# Designing a nanobody against PqqD

## The starting pose

The starting design is a nanobody that meets the pyrroloquinoline quinone biosynthesis protein PqqD mainly through its CDR3 loop.

Target sequence: MEELNTRLAQCYKKDDQLVSREIAGELILVPIRAHANELDSIFTLNETGAWIWEQLDGEKSLAEICSGLVSEFEVNTETAEQDLLEIIQNLEAIQAVVKV

Starting binder: QVQLVESGGSLVQPGGSLRLSCAASGRTSSRYHMGWFRQAPGKEREFVAAILGSEGIRNYADSAKGRFTLSRDNTKNTVYLQMNSLKPDDTAVYYCAAVNRYFGFVSAGNVAYWGQGTQVTVSS

Here is the predicted structure of the unmutated complex.
Amino acid sequence: MEELNTRLAQCYKKDDQLVSREIAGELILVPIRAHANELDSIFTLNETGAWIWEQLDGEKSLAEICSGLVSEFEVNTETAEQDLLEIIQNLEAIQAVVKV
Amino acid sequence: QVQLVESGGSLVQPGGSLRLSCAASGRTSSRYHMGWFRQAPGKEREFVAAILGSEGIRNYADSAKGRFTLSRDNTKNTVYLQMNSLKPDDTAVYYCAAVNRYFGFVSAGNVAYWGQGTQVTVSS
């Protein structure tokens, strides 16, 4: 069973093994280190994704980030929640973020 | 939460054409970057084509440029890959992929949902 409020109460922080650079309004994430059977991949976040990334400080919950996303980008709450949880799951899978 | 179902893969002769479909359910596909990857036997899964966001900038791998055309029908929540001038090297399982729209581009590493794949075989 999946509880939306439980998932949104979690906090995440950026993994220290990535560097970020802004190029042309987008944020590029580059892993500092690669394992043998993993791709050394560059990831790009658009303006909204970059904003979310900057909120991941280990202290703000995903619910707080979602509220900010709604107000800053004029997106409805249901869409913001779904999109946020999804990108956090993607970022966690590539070890870009860590659950606190 | 999103299910992607590919169809349209079959056996075709070199020089032939084929259209692949990817039907999405659960959420509208326009909320994602939608793309196609393929995997030939013994090879890694490789990017073929993507359509970005609801407004539809299209990116193609070099091997697909000029031969493949990607399109989206939002009323059917479906993405199409029209493949023309097919070659034996195009033989692969083709996978539909959905990427969260907050990424800037499509890569295998940022795919949120994969389809089960549809086999394309180009044989002479």

All structures and binding outcomes here are computed, not measured. Numbering is sequential along each chain, not by an antibody scheme.

The binder's Arg101 to Phe105 run along the target's strand at Phe43 to Leu45 and the following Asn46, with Tyr102 and Phe103 reaching toward neighbouring helices. The binder's Arg27, Arg31, Tyr32, Asn100 and Tyr113 meet a polar helical face bearing the target's Gln82, Asp83 and Glu86. Each candidate is built on and compared with the best design so far, called the parent.

## CDR3 against the helices

Should changing alanine 112 to isoleucine make the binder worse than its parent? No, predicted binding is about the same. Alanine only grazes the target's Glu86 and Asn90, whereas isoleucine rests against both, but the binder's Asn100 loses its hydrogen bond to Glu86. Extra bulk on this polar surface appears to bring no net gain, and the parent stays.

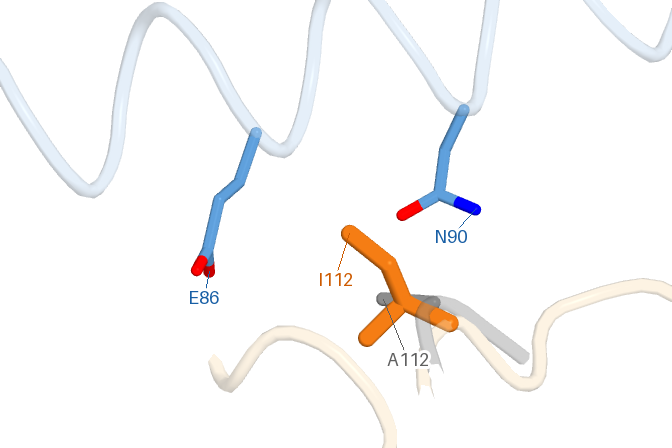
Alanine 112 to isoleucine beside the target's Glu86 and Asn90, with the old side chain gray, the new one orange and target residues blue. The close-ups each come from a single predicted structure, whose polar contacts are dashed; the text counts only contacts that most of the models share.

What is the consequence of arginine 101 to serine? Predicted binding is essentially unaltered, so arginine stays. Serine gives up the salt bridge to the target's Asp83 but keeps the backbone hydrogen bond to Asn46, while the binder's Tyr102 gains a hydrogen bond to Asp83. The salt bridge seems dispensable.

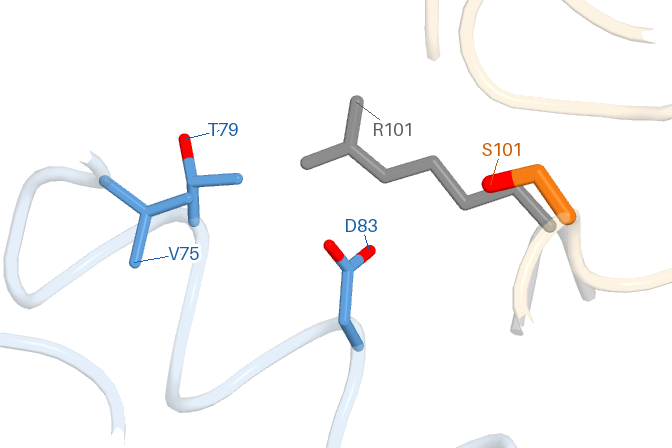
Arginine 101 to serine, with the target's Val75, Thr79 and Asp83.

Is phenylalanine 103 to leucine predicted to improve, impair or maintain binding? It is expected to impair it severely. Phenylalanine lies against the target's Leu45, Ile87, Asn90 and Leu91, and with leucine no reliable bound arrangement emerges. Leucine is also hydrophobic, so this largely nonpolar patch probably needs the size or flatness of a ring.

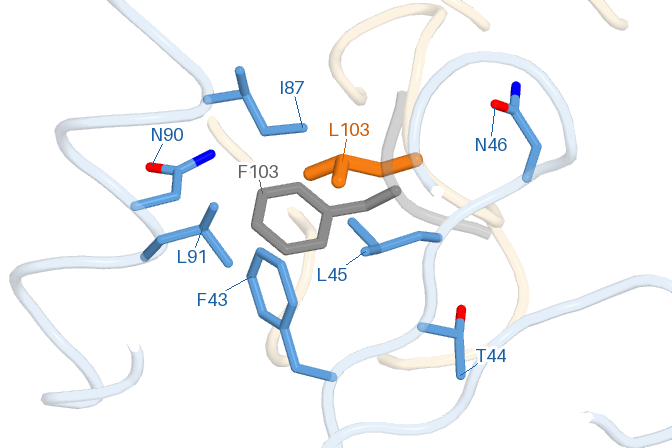
Phenylalanine 103 to leucine, with the target's Leu45, Ile87, Asn90 and Leu91.

Does phenylalanine 103 to threonine improve the fit? No, predicted binding is far worse, and the binder's placement is again uncertain. Short and partly polar, threonine presumably cannot cover the target's Leu45, Ile87 and Leu91.

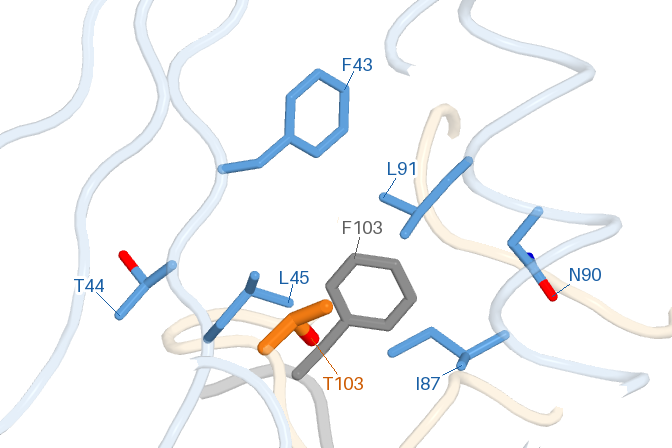
Phenylalanine 103 to threonine, overlaid on the parent's pose near the target's Leu45, Ile87 and Leu91.

What would you expect from tyrosine 102 to alanine, phenylalanine 105 to proline and tyrosine 113 to phenylalanine together? They are predicted to weaken binding greatly, and no dependable pose is found. Alanine removes a ring that sits against the target's Thr48, Gly49, Ile52, Asp83 and Ile87. Proline constrains the backbone beside Thr44, and phenylalanine lacks tyrosine's hydroxyl for bonding to Glu86. Any of these could contribute.

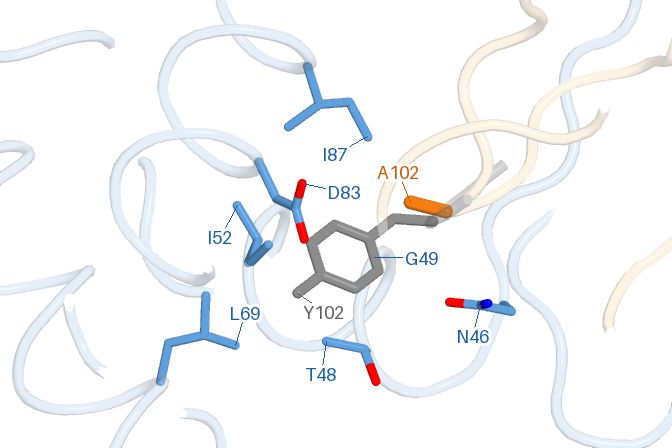
Tyrosine 102 to alanine, overlaid on the parent's pose near the target's Thr48, Gly49, Ile52, Asp83 and Ile87.

## The strand edge and the surfaces beside it

Should glycine 104 to lysine bind worse than the parent? No, it is predicted to bind better, and it becomes the parent. Glycine offers only a backbone hydrogen bond to the target's Thr44. Lysine keeps that bond, lies along Thr44 and Glu26, and forms a salt bridge with Glu26. Reaching this acidic residue plausibly outweighs the loss of the binder's Arg27 bridge to Glu86 and its Phe105 contact with Phe43.

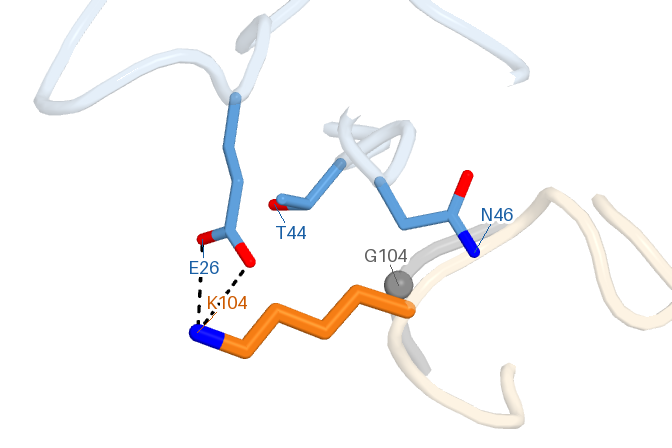
Glycine 104 to lysine, with the target's Glu26, Thr44 and Asn46.

What follows from glycine 109 to tyrosine? Predicted binding hardly moves, and glycine stays. It only brushes the target's Asp40, Phe43 and Ile94, while tyrosine settles against Phe43. The position seems to have room for a ring without rewarding it.

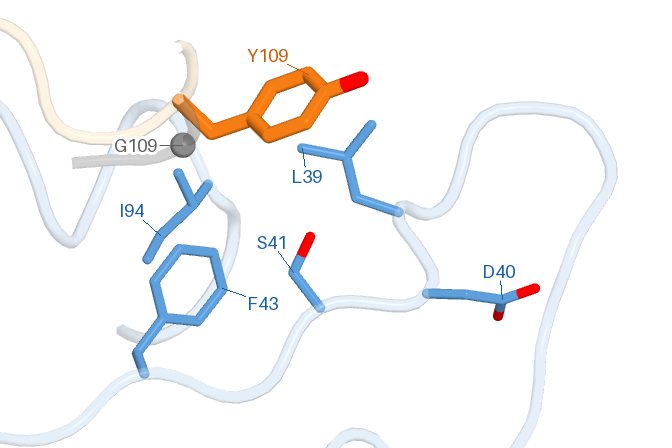
Glycine 109 to tyrosine, with the target's Asp40, Phe43 and Ile94.

Is phenylalanine 103 to tryptophan likely to help, harm or do neither? It is predicted to improve binding, and it is carried forward. In the parent, phenylalanine touches the target's Phe43, Leu45, Ile87 and Asn90. Tryptophan keeps these, adds Leu29 and Leu91, and hydrogen-bonds to Asn90. Its broader ring appears to fill the patch better, with a ring NH suited to the polar rim.

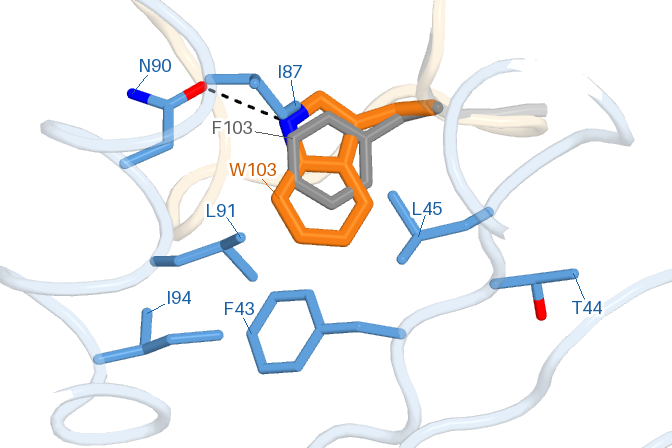
Phenylalanine 103 to tryptophan, with the target's Phe43, Leu45, Ile87, Asn90 and Leu91.

Does tyrosine 102 to glutamine make the surfaces more complementary? No, predicted binding worsens sharply. Glutamine retains the backbone bond to the target's Asn46 and the contacts with Thr48 and Gly49, but loses Ile52 and both the packing and the hydrogen bond at Asp83. A flexible amide seems a poor substitute for a ring tipped with a hydroxyl.

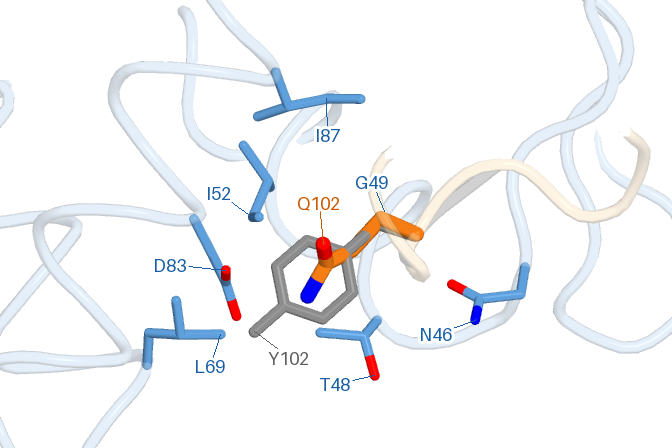
Tyrosine 102 to glutamine, with the target's Asn46, Thr48, Gly49, Ile52 and Asp83.

What might tryptophan 103 to alanine, phenylalanine 105 to tryptophan and tyrosine 113 to glutamine do together? They are expected to weaken binding drastically, leaving no trustworthy pose. The parent uses these positions to meet the target's hydrophobic patch, Thr44 and Glu86, respectively. Losing the ring at 103 is the natural suspect, given leucine and threonine there, but this candidate does not isolate it.

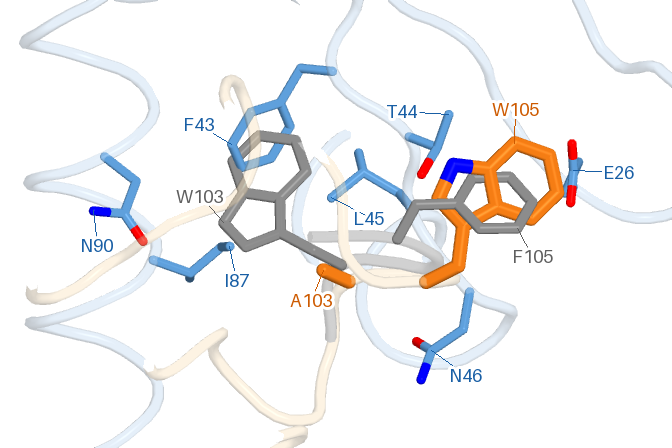
Tryptophan 103 to alanine and phenylalanine 105 to tryptophan, with the target's Phe43, Thr44, Leu45 and Ile87.

Would tyrosine 102 to glycine bind worse than the parent? Yes, it is expected to be far worse. Only the backbone bond to the target's Asn46 survives at this position. The binder's Asn100 and Val111 gain hydrogen bonds, but these apparently cannot replace the ring between the helices. As with glutamine, the binder's Arg31 also loses a salt bridge to Glu86.

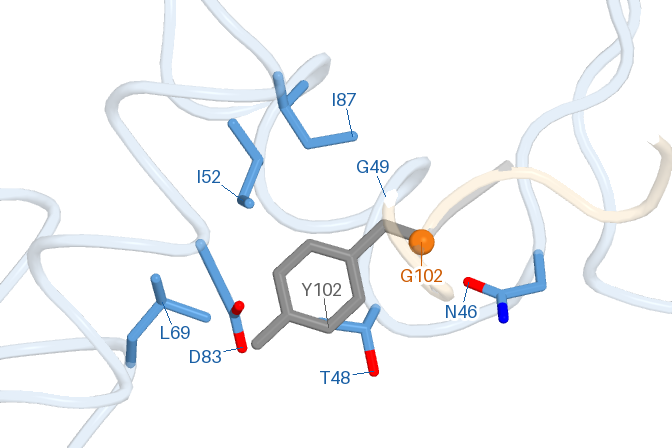
Tyrosine 102 to glycine, with the target's Asn46, Thr48, Gly49, Ile52 and Asp83.

What results from arginine 101 to proline, tyrosine 102 to leucine and tryptophan 103 to phenylalanine? Predicted binding is greatly reduced. The backbone bonds to the target's Asn46 persist, but proline drops the Asp83 salt bridge. Leucine touches Thr48 and Ile87 while losing Gly49, Ile52 and Asp83. Phenylalanine gives up Leu29, Leu91 and the hydrogen bond to Asn90. The damage may well be shared.

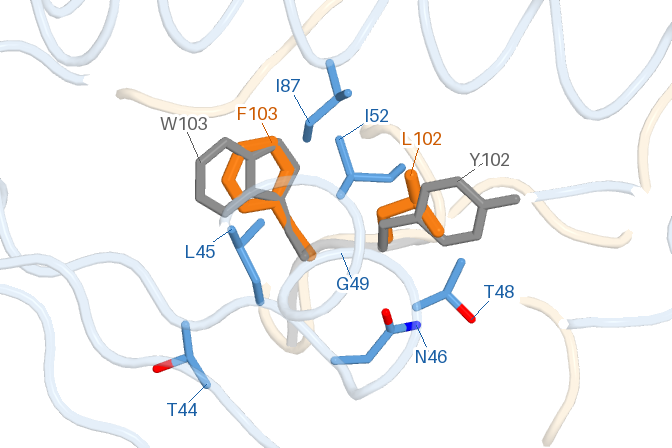
Tyrosine 102 to leucine and tryptophan 103 to phenylalanine, with the target's Leu45, Asn46, Thr48, Ile52 and Ile87.

## CDR1 and the length of CDR3

Are arginine 31 to tyrosine, arginine 101 to alanine and glycine 109 to threonine expected to improve, impair or maintain binding? They are predicted to impair it. The binder's Arg31 bonds to the target's Gln82 and pairs with Asp83 and Glu86, whereas tyrosine makes no lasting contact. Alanine removes another bridge to Asp83, and threonine leans on Phe43. The binder's Arg27 picks up Gln82 and Asp83, apparently without compensating. Other single changes at 101 and 109 are neutral, which casts suspicion on position 31, though losing both charges may matter.

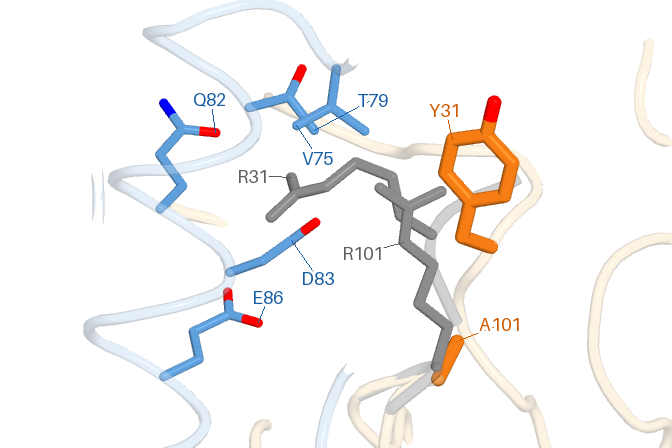
Arginine 31 to tyrosine and arginine 101 to alanine, with the target's Gln82, Asp83 and Glu86.

Do tryptophan 103 to phenylalanine, lysine 104 to glycine and serine 107 to threonine improve the match? No, predicted binding falls steeply. The contact with the target's Leu29, the hydrogen bond to Asn90 and the salt bridge to Glu26 all vanish. Threonine, like serine, merely skims Phe43. Undoing two changes that each helped on their own is the likeliest explanation.

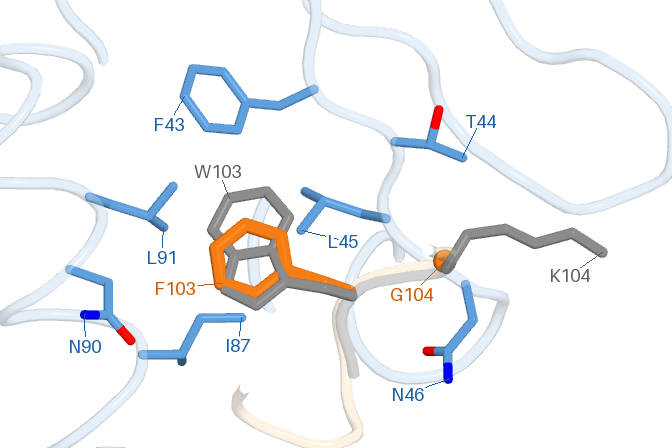
Tryptophan 103 to phenylalanine and lysine 104 to glycine, with the target's Phe43, Thr44, Leu45 and Asn90.

What would you expect of tryptophan 103 to asparagine? It is predicted to weaken binding severely, and the model cannot place the binder with confidence. Asparagine can donate a hydrogen bond, as tryptophan does to the target's Asn90, but lacks the broad nonpolar face that this patch seems to require.

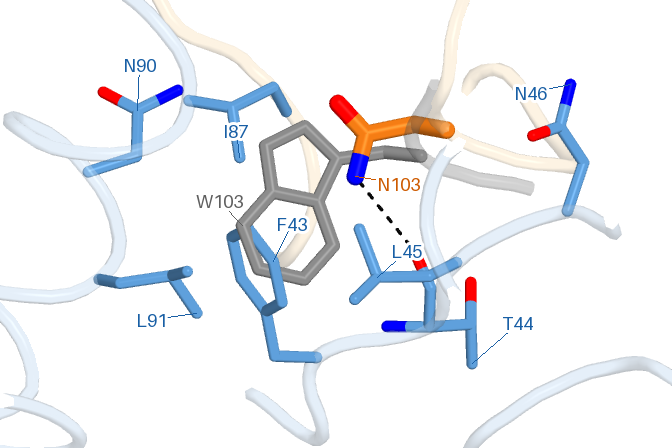
Tryptophan 103 to asparagine, with the target's Phe43, Leu45, Ile87, Asn90 and Leu91.

Should asparagine 100 to phenylalanine bind worse than the parent? Yes, the prediction is much worse. Asparagine hydrogen-bonds to the backbone of the target's Asp83 and touches Ile87. Phenylalanine presses against Asp83, Glu86 and Ile87 without that bond. The binder's Arg31 loses its polar links to Gln82 and Glu86, and Tyr113 its bond to Glu86. Despite added packing, the ring appears to disrupt a polar network.

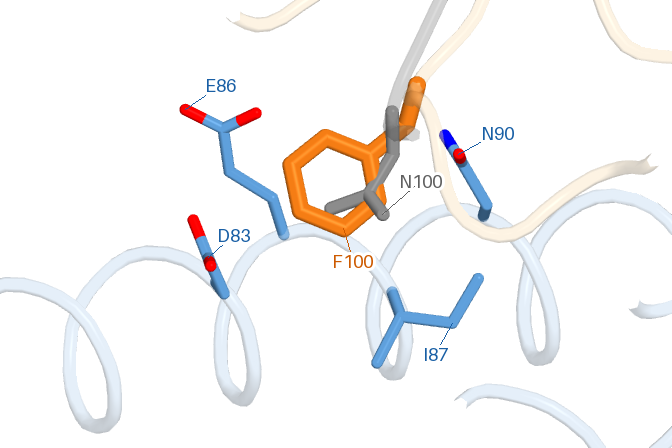
Asparagine 100 to phenylalanine, with the target's Asp83, Glu86, Ile87 and Asn90.

What comes of phenylalanine 105 to proline, serine 107 to arginine and tyrosine 113 to leucine? Predicted binding is heavily reduced, with no convincing pose. Proline may distort the backbone near the target's Thr44, arginine brings bulk and charge near Phe43, and leucine cannot hydrogen-bond to Glu86 through its side chain. Their effects cannot be separated.

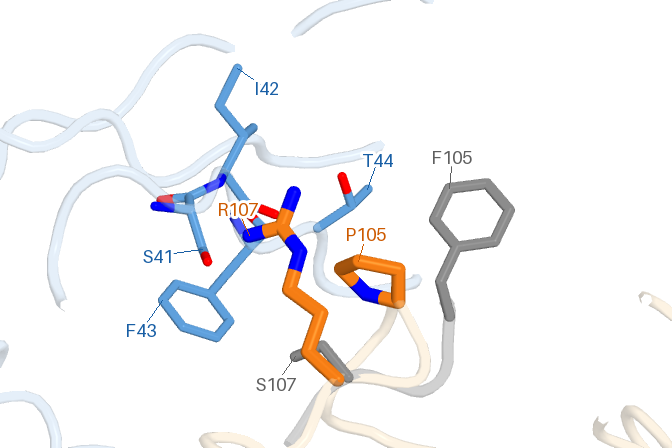
Phenylalanine 105 to proline and serine 107 to arginine, overlaid on the parent's pose near the target's Phe43 and Thr44.

Are phenylalanine 105 to histidine, alanine 112 to isoleucine and tyrosine 113 to histidine predicted to help, harm or maintain binding? They are expected to improve it, and all three are kept. His105 has less contact with the target's Thr44 than phenylalanine does. Ile112 rests on Glu86 and Gln89, and His113 preserves the hydrogen bond to Glu86 without tyrosine's packing. The binder's Asn100 trades its bond to the Asp83 backbone for side-chain bonds to Asp83 and Glu86. This rearrangement may explain the gain, but no single change can be credited, and Ile112 alone is neutral in the starting design.

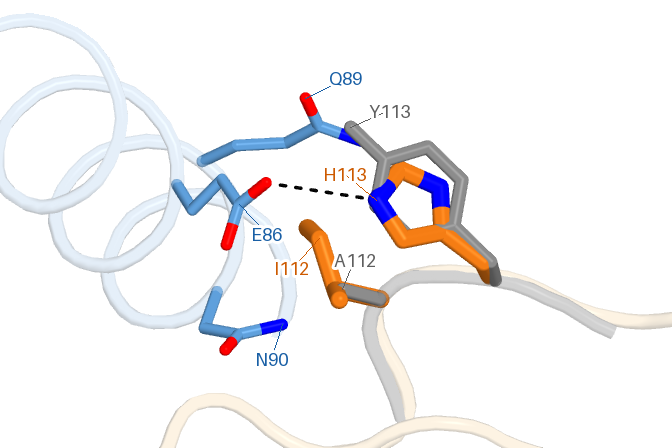
Alanine 112 to isoleucine and tyrosine 113 to histidine, with the target's Glu86, Gln89 and Asn90.

## What PqqD asks of a binder

This last candidate is the best overall. It carries Trp103, Lys104, His105, Ile112 and His113, has a confidently modelled interface, and is predicted to bind far better than the starting design.

Final binder: QVQLVESGGSLVQPGGSLRLSCAASGRTSSRYHMGWFRQAPGKEREFVAAILGSEGIRNYADSAKGRFTLSRDNTKNTVYLQMNSLKPDDTAVYYCAAVNRYWKHVSAGNVIHWGQGTQVTVSS

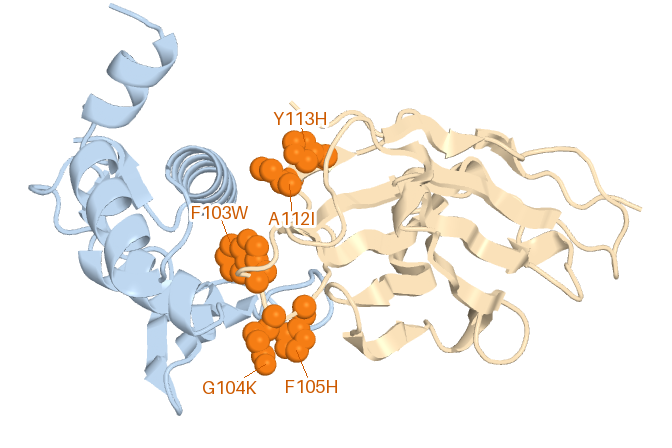
The whole final complex, with the target pale blue, the binder pale orange and side chains that differ from the start as orange spheres.

The predictions favor two aromatic anchors in the binder. Tyr102 spans the target's Thr48, Ile52 and Asp83, and position 103 covers the patch around Leu45, Ile87 and Leu91, where tryptophan outperforms phenylalanine. Beside them, they favor Lys104 reaching the target's Glu26, with the loop's backbone bonded to Thr44 and Asn46.

Against the target's Gln82, Asp83 and Glu86, the favored designs place positive charge and hydrogen-bond donors: Arg31, Tyr32, a compact Asn100, and histidine or tyrosine at 113. The binder's positions 101, 109 and 112 tolerate the single changes tried.

The predictions argue against smaller, nonaromatic side chains at 102 or 103 and against a bulky hydrophobic ring at 100. Proline at 101 or 105, and the loss of Arg31 or of a donor at 113, also warrant caution, although these appear only in combination with other changes.